Q: The target is the SMc04008-like domain-containing protein: MDDQTRIELEAAAFRTLRAHLMEKRTDVQNIDLMNLAGFCRNCLSRWYQEAANERGIDMSKDEAREIYYGMPYDDWKAQNQTAASAEQQRDFKKSFAENVGDKG

The starting design is a 74-residue minibinder: SERERYRRAREYVREVRADRGRSVEELRAAAKRVMELQGVPPSPAVSAEFDRMDEDDLREYFEEADQYLAALLQ

The predicted pose of the binder on its target:
Amino acid sequence: MDDQTRIELEAAAFRTLRAHLMEKRTDVQNIDLMNLAGFCRNCLSRWYQEAANERGIDMSKDEAREIYYGMPYDDWKAQNQTAASAEQQRDFKKSFAENVGDKG
Amino acid sequence: SERERYRRAREYVREVRADRGRSVEELRAAAKRVMELQGVPPSPAVSAEFDRMDEDDLREYFEEADQYLAALLQ
């Protein structure tokens, strides 16, 4: 496998991870991710920024967060922090696959 | 109990949020303490992630933590 194909596969996997955390599991909070996995959404956007800076791309924290979140971070936070419920957080292991199928 | 751990963690989070005089280093230590109070002490790798957060990241973390813990306690 050549380097370009490897890069494309890694990017596709990252997009899937991003979509899962940012769009499908907005009920899971960053503290929850830190407790279980040791990283959170803000960690992922920082890793993106760091990778850019290592490659000589001058990227600010806000630029990386906007790229990663798909919108300005404050806008994402306002939309998604109010959407999460206590019930979803409390029962995530029991109900996340069965009861969180449709937001609307 | 687990509920008591969450209550103590939330009390601490609220104290940290109210204390605007904390340095970034103090906020990093506080975030690690929040995990300890929940009964899930951070590994060195997790601690390193907190140590890479700036003040805005940490204040956002405490804001989310307050909401999260409040919801768990209801």

How does it sit on the target?

A: It binds mainly through helices 3 and 4. The binder's Glu49, Asp54, Asp57, Glu60 and Glu63 form salt bridges with a basic stretch of the target made of Arg46, Lys61, Arg65 and Lys77. Binder Phe50 rests against target Met34, while binder Tyr61 and Tyr68 cover target Ile31. All structures and effects on binding here are evaluated by computer, not measured.

Q: Binder Arg52 pairs with target Glu50 but lies against the like-charged Arg46. Binder Tyr68 touches target Gln29 and Ile31 and hydrogen-bonds to Asp32. What does R52E+Y68E do?

A: It is expected to reduce affinity, and the mutant has no reliable pose. Replacing an aromatic ring with an acid beside target Asp32 may outweigh any relief near Arg46, but the two effects cannot be separated.

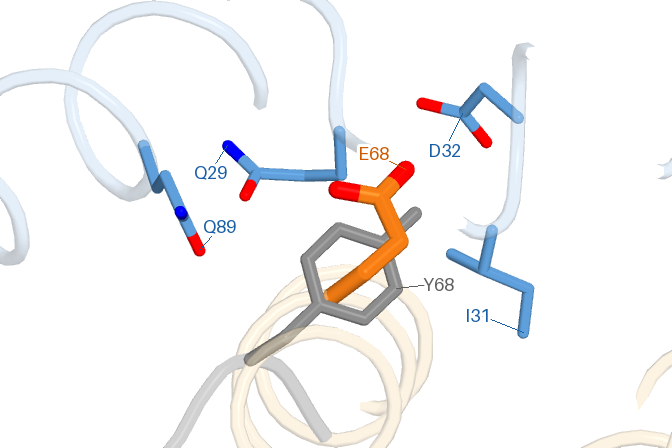
Y68E near target Gln29, Ile31, Asp32 and Gln89, with the old side chain gray, the new one orange and target residues blue. Throughout, dashed lines are the polar contacts of just the one model drawn; a bond that most other predictions lack is treated as absent in the text.

Q: What about D57K, where the binder's aspartate forms a salt bridge with target Lys61?

A: Predicted affinity falls. The binding geometry is uncertain, but reversing the charge probably turns an attraction into a repulsion.

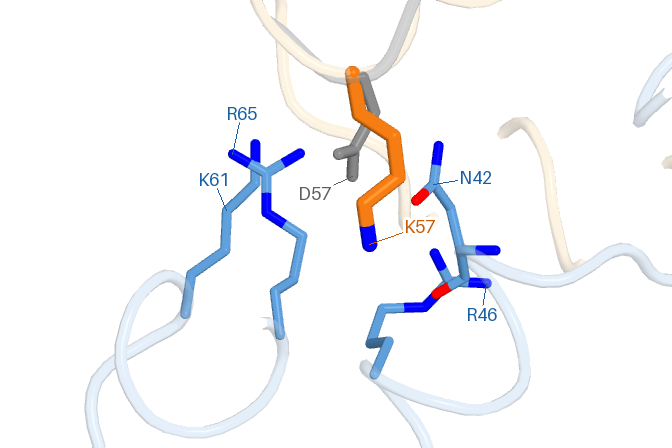
D57K, laid onto the earlier design's pose, with target Asn42, Arg46, Lys61 and Arg65.

Q: Binder Gln38 hydrogen-bonds to target Asn35, and binder Met53 grazes target Met34, Cys40, Cys43 and Arg46. How does Q38N+M53F fare?

A: Affinity is expected to stay about the same, so the starting sequence remains the working design. Without a dependable pose, there is no telling what the shorter amide or the new ring touches.

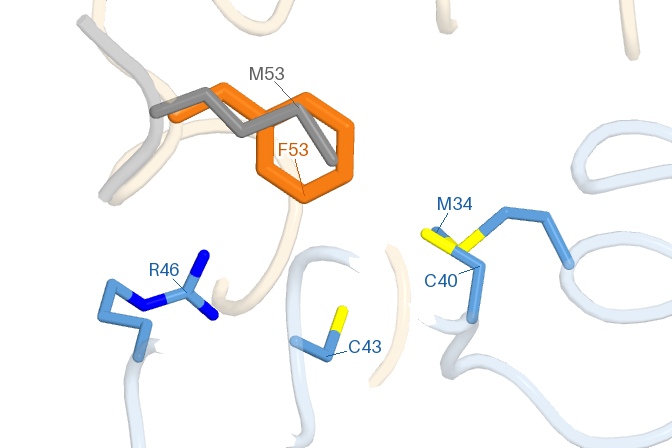
M53F with target Met34, Cys40, Cys43 and Arg46.

Q: And Q38H alone, at that same contact with target Asn35?

A: No real change is predicted, and it is not kept. Histidine also hydrogen-bonds to Asn35, and binder Met35 settles against that residue. One polar side chain apparently stands in for the other.

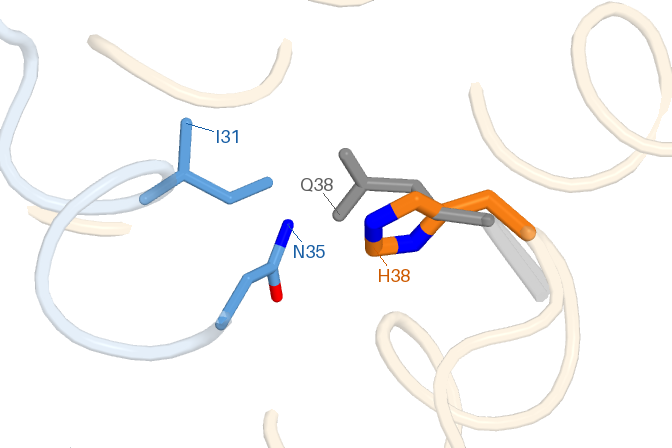
Q38H beside target Ile31 and Asn35.

Q: D57S+E64L alters the partner of target Lys61 along with binder Glu64, which touches target Asn30 and hydrogen-bonds to its backbone. What happens?

A: The pair is expected to reduce affinity. The mutant cannot be placed with confidence, though removing acids from a surface facing basic residues plausibly weakens the attraction. Either substitution could be responsible.

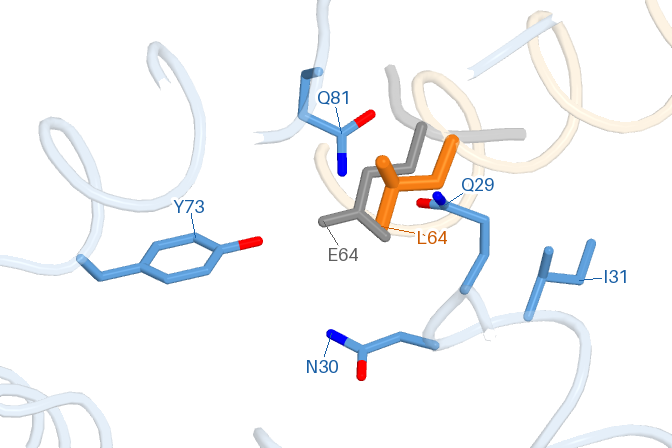
E64L among target Gln29, Asn30, Ile31, Tyr73 and Gln81.

Q: Asp54, in a binder loop, lies against target Lys61 and forms a salt bridge with it. What comes of D54S?

A: It is expected to enhance affinity greatly, and this mutant becomes the working design. Serine makes no lasting target contact. Elsewhere, binder Glu64 now meets target Tyr73 and pairs with Lys77, while binder Arg52 stops pressing on target Arg46. Perhaps Asp54 is redundant with binder Asp57 already serving Lys61, and removing it lets helix 4 seat better.

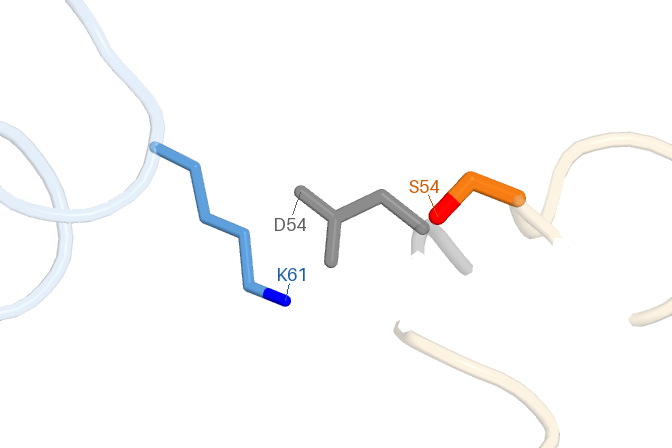
D54S beside target Lys61.

Q: With binder Glu64 now on target Tyr73 and Lys77, and binder Tyr68 still on target Gln29, Ile31 and Asp32, what does E64A+Y68K give?

A: A large loss of predicted affinity, with no trustworthy pose. Alanine cannot form the salt bridge, and lysine lacks tyrosine's flat packing surface, so both may contribute.

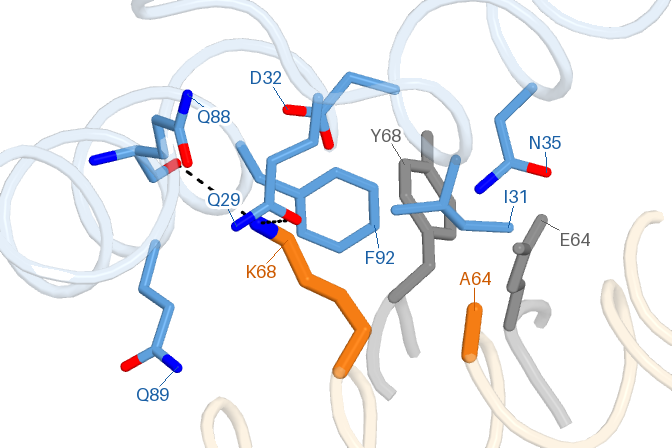
E64A+Y68K with target Gln29, Ile31, Asp32, Asn35, Gln88, Gln89 and Phe92.

Q: D57Q puts a neutral amide in place of the acid paired with target Lys61. What is the effect?

A: This is expected to reduce affinity sharply. The new contacts are unclear, but glutamine can still hydrogen-bond, which suggests the negative charge is what matters, perhaps especially now that binder Asp54 is gone.

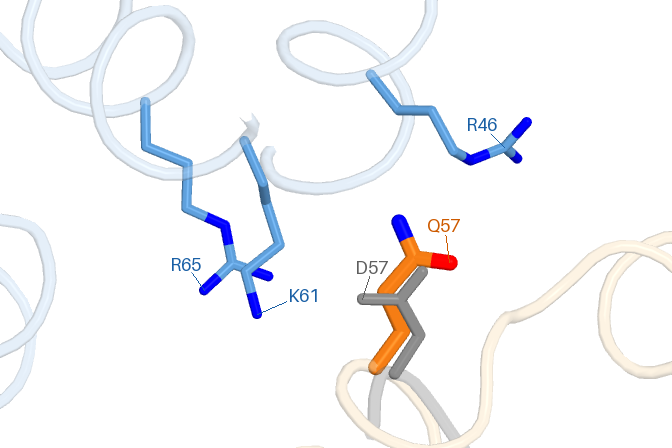
D57Q near target Arg46, Lys61 and Arg65.

Q: Binder Val46 rests on target Gly38. What if it changes together with the tyrosine over target Gln29, Ile31 and Asp32, in V46N+Y68T?

A: Expected affinity is about level, and the working design stands. Binder Asn46 only brushes target Met34 and Gly38, while binder Thr68 keeps Gln29 and Ile31 but loses Asp32. Binder Glu49 gains packing with target Phe39 and Cys43, as does binder Gln38 with target Ile31, but binder Glu64 loses its bridge to target Lys77. Gains and losses may cancel.

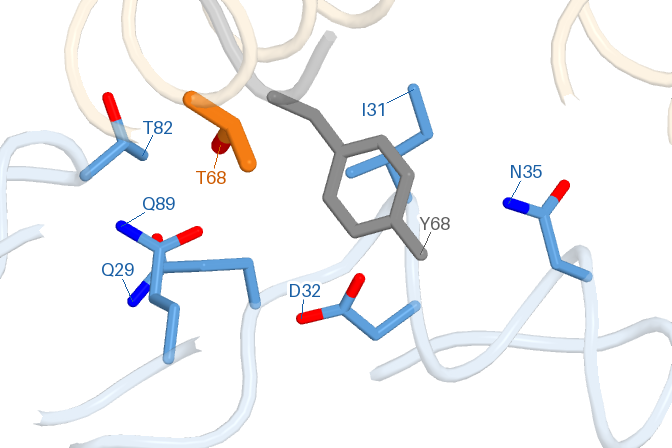
Y68T with target Gln29, Ile31, Asp32, Asn35, Thr82 and Gln89.

Q: Binder Glu2 has no stable contact with the target, and binder Met35 leans on target Asn35. How does E2Y+M35H do?

A: Modelled affinity drops steeply, and the pose is unresolved. Histidine may fit poorly where the flexible methionine sits, or either substitution may disturb the binder's own fold.

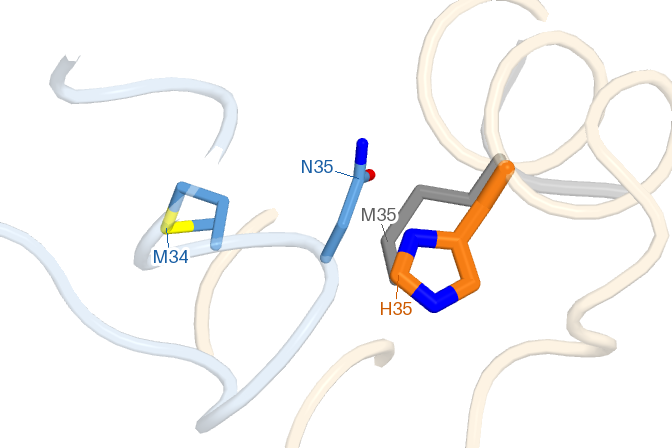
M35H beside target Met34 and Asn35.

Q: V46A+E55A trims the valine on target Gly38 and a binder glutamate with no consistent target partner. What is the result?

A: It is expected to enhance affinity, and both substitutions enter the working design. Binder Ala46 still touches Gly38, Ala55 stays clear of the target, and binder Glu49 gains contact with target Cys43. A smaller side chain might allow a closer approach, and alanine favors helices, but neither substitution can be credited alone.

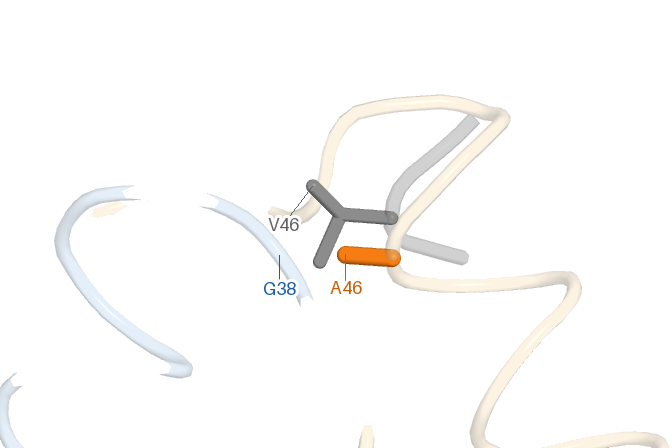
V46A beside target Gly38.

Q: Binder Val40 touches target Asn35. Binder Glu60 pairs with target Arg65 and lies on Tyr73, close to the like-charged Asp74. What about V40F+E60N?

A: Lower affinity is predicted. Binder Phe40 reaches target Asn35 and Leu36, and binder Asn60 hydrogen-bonds to target Tyr73 and Lys77. Further contacts appear elsewhere, yet the salt bridge to Arg65 is gone. That loss may outweigh the additions, though the bulky ring could also carry a cost.

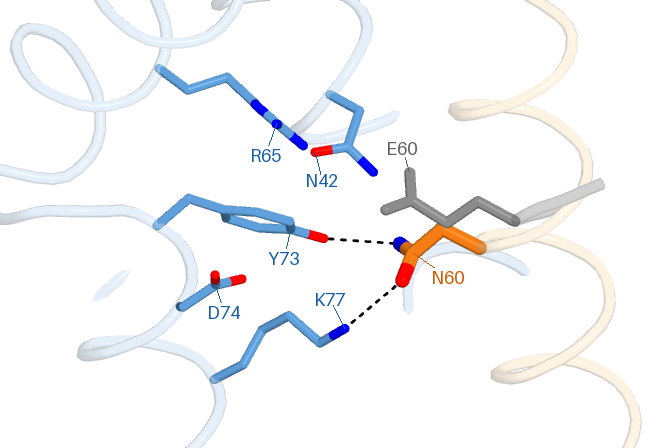
E60N among target Asn42, Arg65, Tyr73, Asp74 and Lys77.

Q: Binder Glu49 pairs with target Arg46, touches Cys43 and hydrogen-bonds to Trp47. What does E49R+E60L do, given that it also replaces the partner of target Arg65?

A: It is expected to reduce affinity severely. No clear pose emerges, but the likely trouble is a positive charge facing Arg46, combined with a leucine that cannot pair with Arg65.

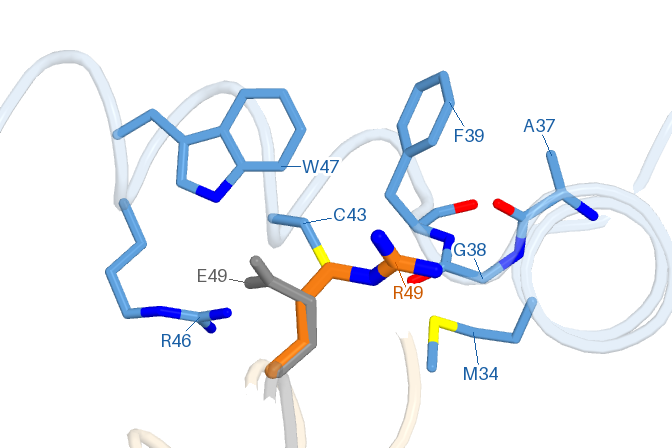
E49R, laid onto the earlier design's pose, with target residues including Cys43, Arg46 and Trp47.

Q: V40I+A45T enlarges the valine on target Asn35 and a binder alanine that skims target Gly38. Does it matter?

A: Predicted affinity is essentially unchanged, so neither is carried forward. Binder Ile40 keeps the Asn35 contact, and binder Thr45 meets Gly38 as its neighbor Ala46 lets go, which looks like an even trade.

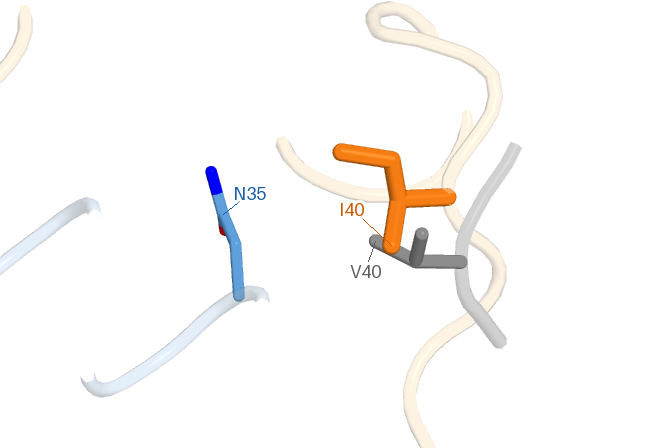
V40I beside target Asn35.

Q: Binder Ala65 only just reaches target Ile31. What happens with A65F?

A: Affinity is expected to hold roughly steady, and the working design stays. The ring lies against Ile31, while binder Ala46 loses target Gly38, possibly offsetting the added packing.

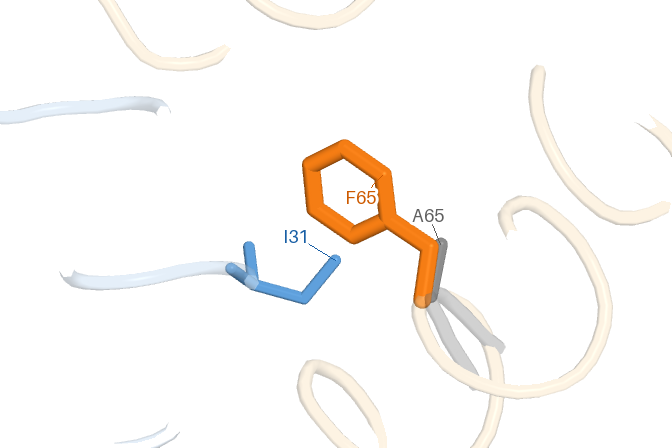
A65F beside target Ile31.

Q: And A65M+L69F, which changes that alanine near target Ile31 along with binder Leu69, a residue with no persistent target contact?

A: This pair is expected to enhance affinity, and the mutant becomes the working design. Binder Met65 nestles against Ile31 and binder Tyr61 gains target Met34, although binder Ala46 again leaves target Gly38. Binder Phe69 finds no regular partner on the target. Flexible methionine may fit this hydrophobic patch better than a rigid ring, but Phe69 could be helping indirectly.

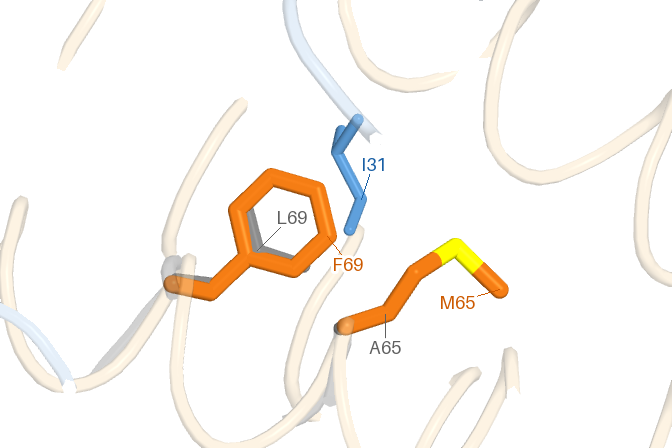
A65M+L69F with target Ile31.

Q: What does M65G do, removing the side chain that now lies on target Ile31?

A: It is expected to reduce affinity, so methionine stays. Glycine hardly reaches Ile31, and the binder shifts. Its Met53 gains target Met34, but its Met35 leaves target Asn35, and its Glu64 loses both packing with target Tyr73 and the bridge to Lys77. Lost hydrophobic contact and a less stable helix are both plausible causes.

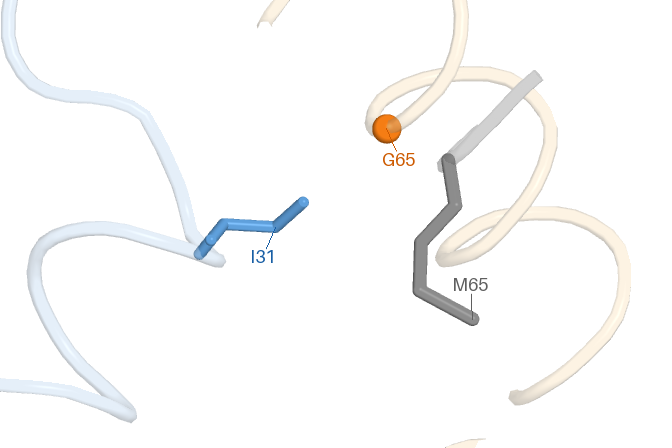
M65G beside target Ile31.

Q: Which design comes out best overall?

A: The one carrying V46A+D54S+E55A+A65M+L69F: SERERYRRAREYVREVRADRGRSVEELRAAAKRVMELQGVPPSPAASAEFDRMSADDLREYFEEMDQYFAALLQ

Together these substitutions are expected to enhance affinity greatly over the start, and the interface is modelled with confidence.

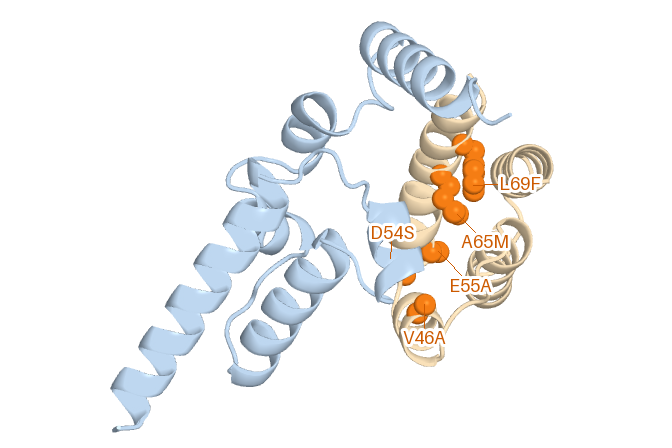
The whole final complex, with the target pale blue, the binder pale orange and side chains that differ from the start as orange spheres.

Q: So what does this target want from a binder?

A: The predictions favor acids facing its basic residues: binder Glu49 at target Arg46, Asp57 at Lys61, Glu60 at Arg65 and Glu64 at Lys77. The case is clearest for Asp57, since the others change only in combination. Not every salt bridge helps, however, as serine is strongly preferred to aspartate at binder position 54.

They also favor hydrophobic cover for target Ile31 and Met34, supplied by binder Phe50, Tyr61, Met65 and Tyr68. Around target Asn35, the binder offers nonpolar Met35 and Val40, plus a hydrogen-bonding glutamine or histidine at position 38. Alanines at binder positions 46 and 55 are favored as a pair.

The things to avoid are neutralizing or reversing the paired acids, glycine at binder position 65 and, more tentatively, a charge at 68 or histidine at 35. Extra bulk at binder position 40 shows no predicted benefit in the combinations tried, so added contacts alone are a poor guide.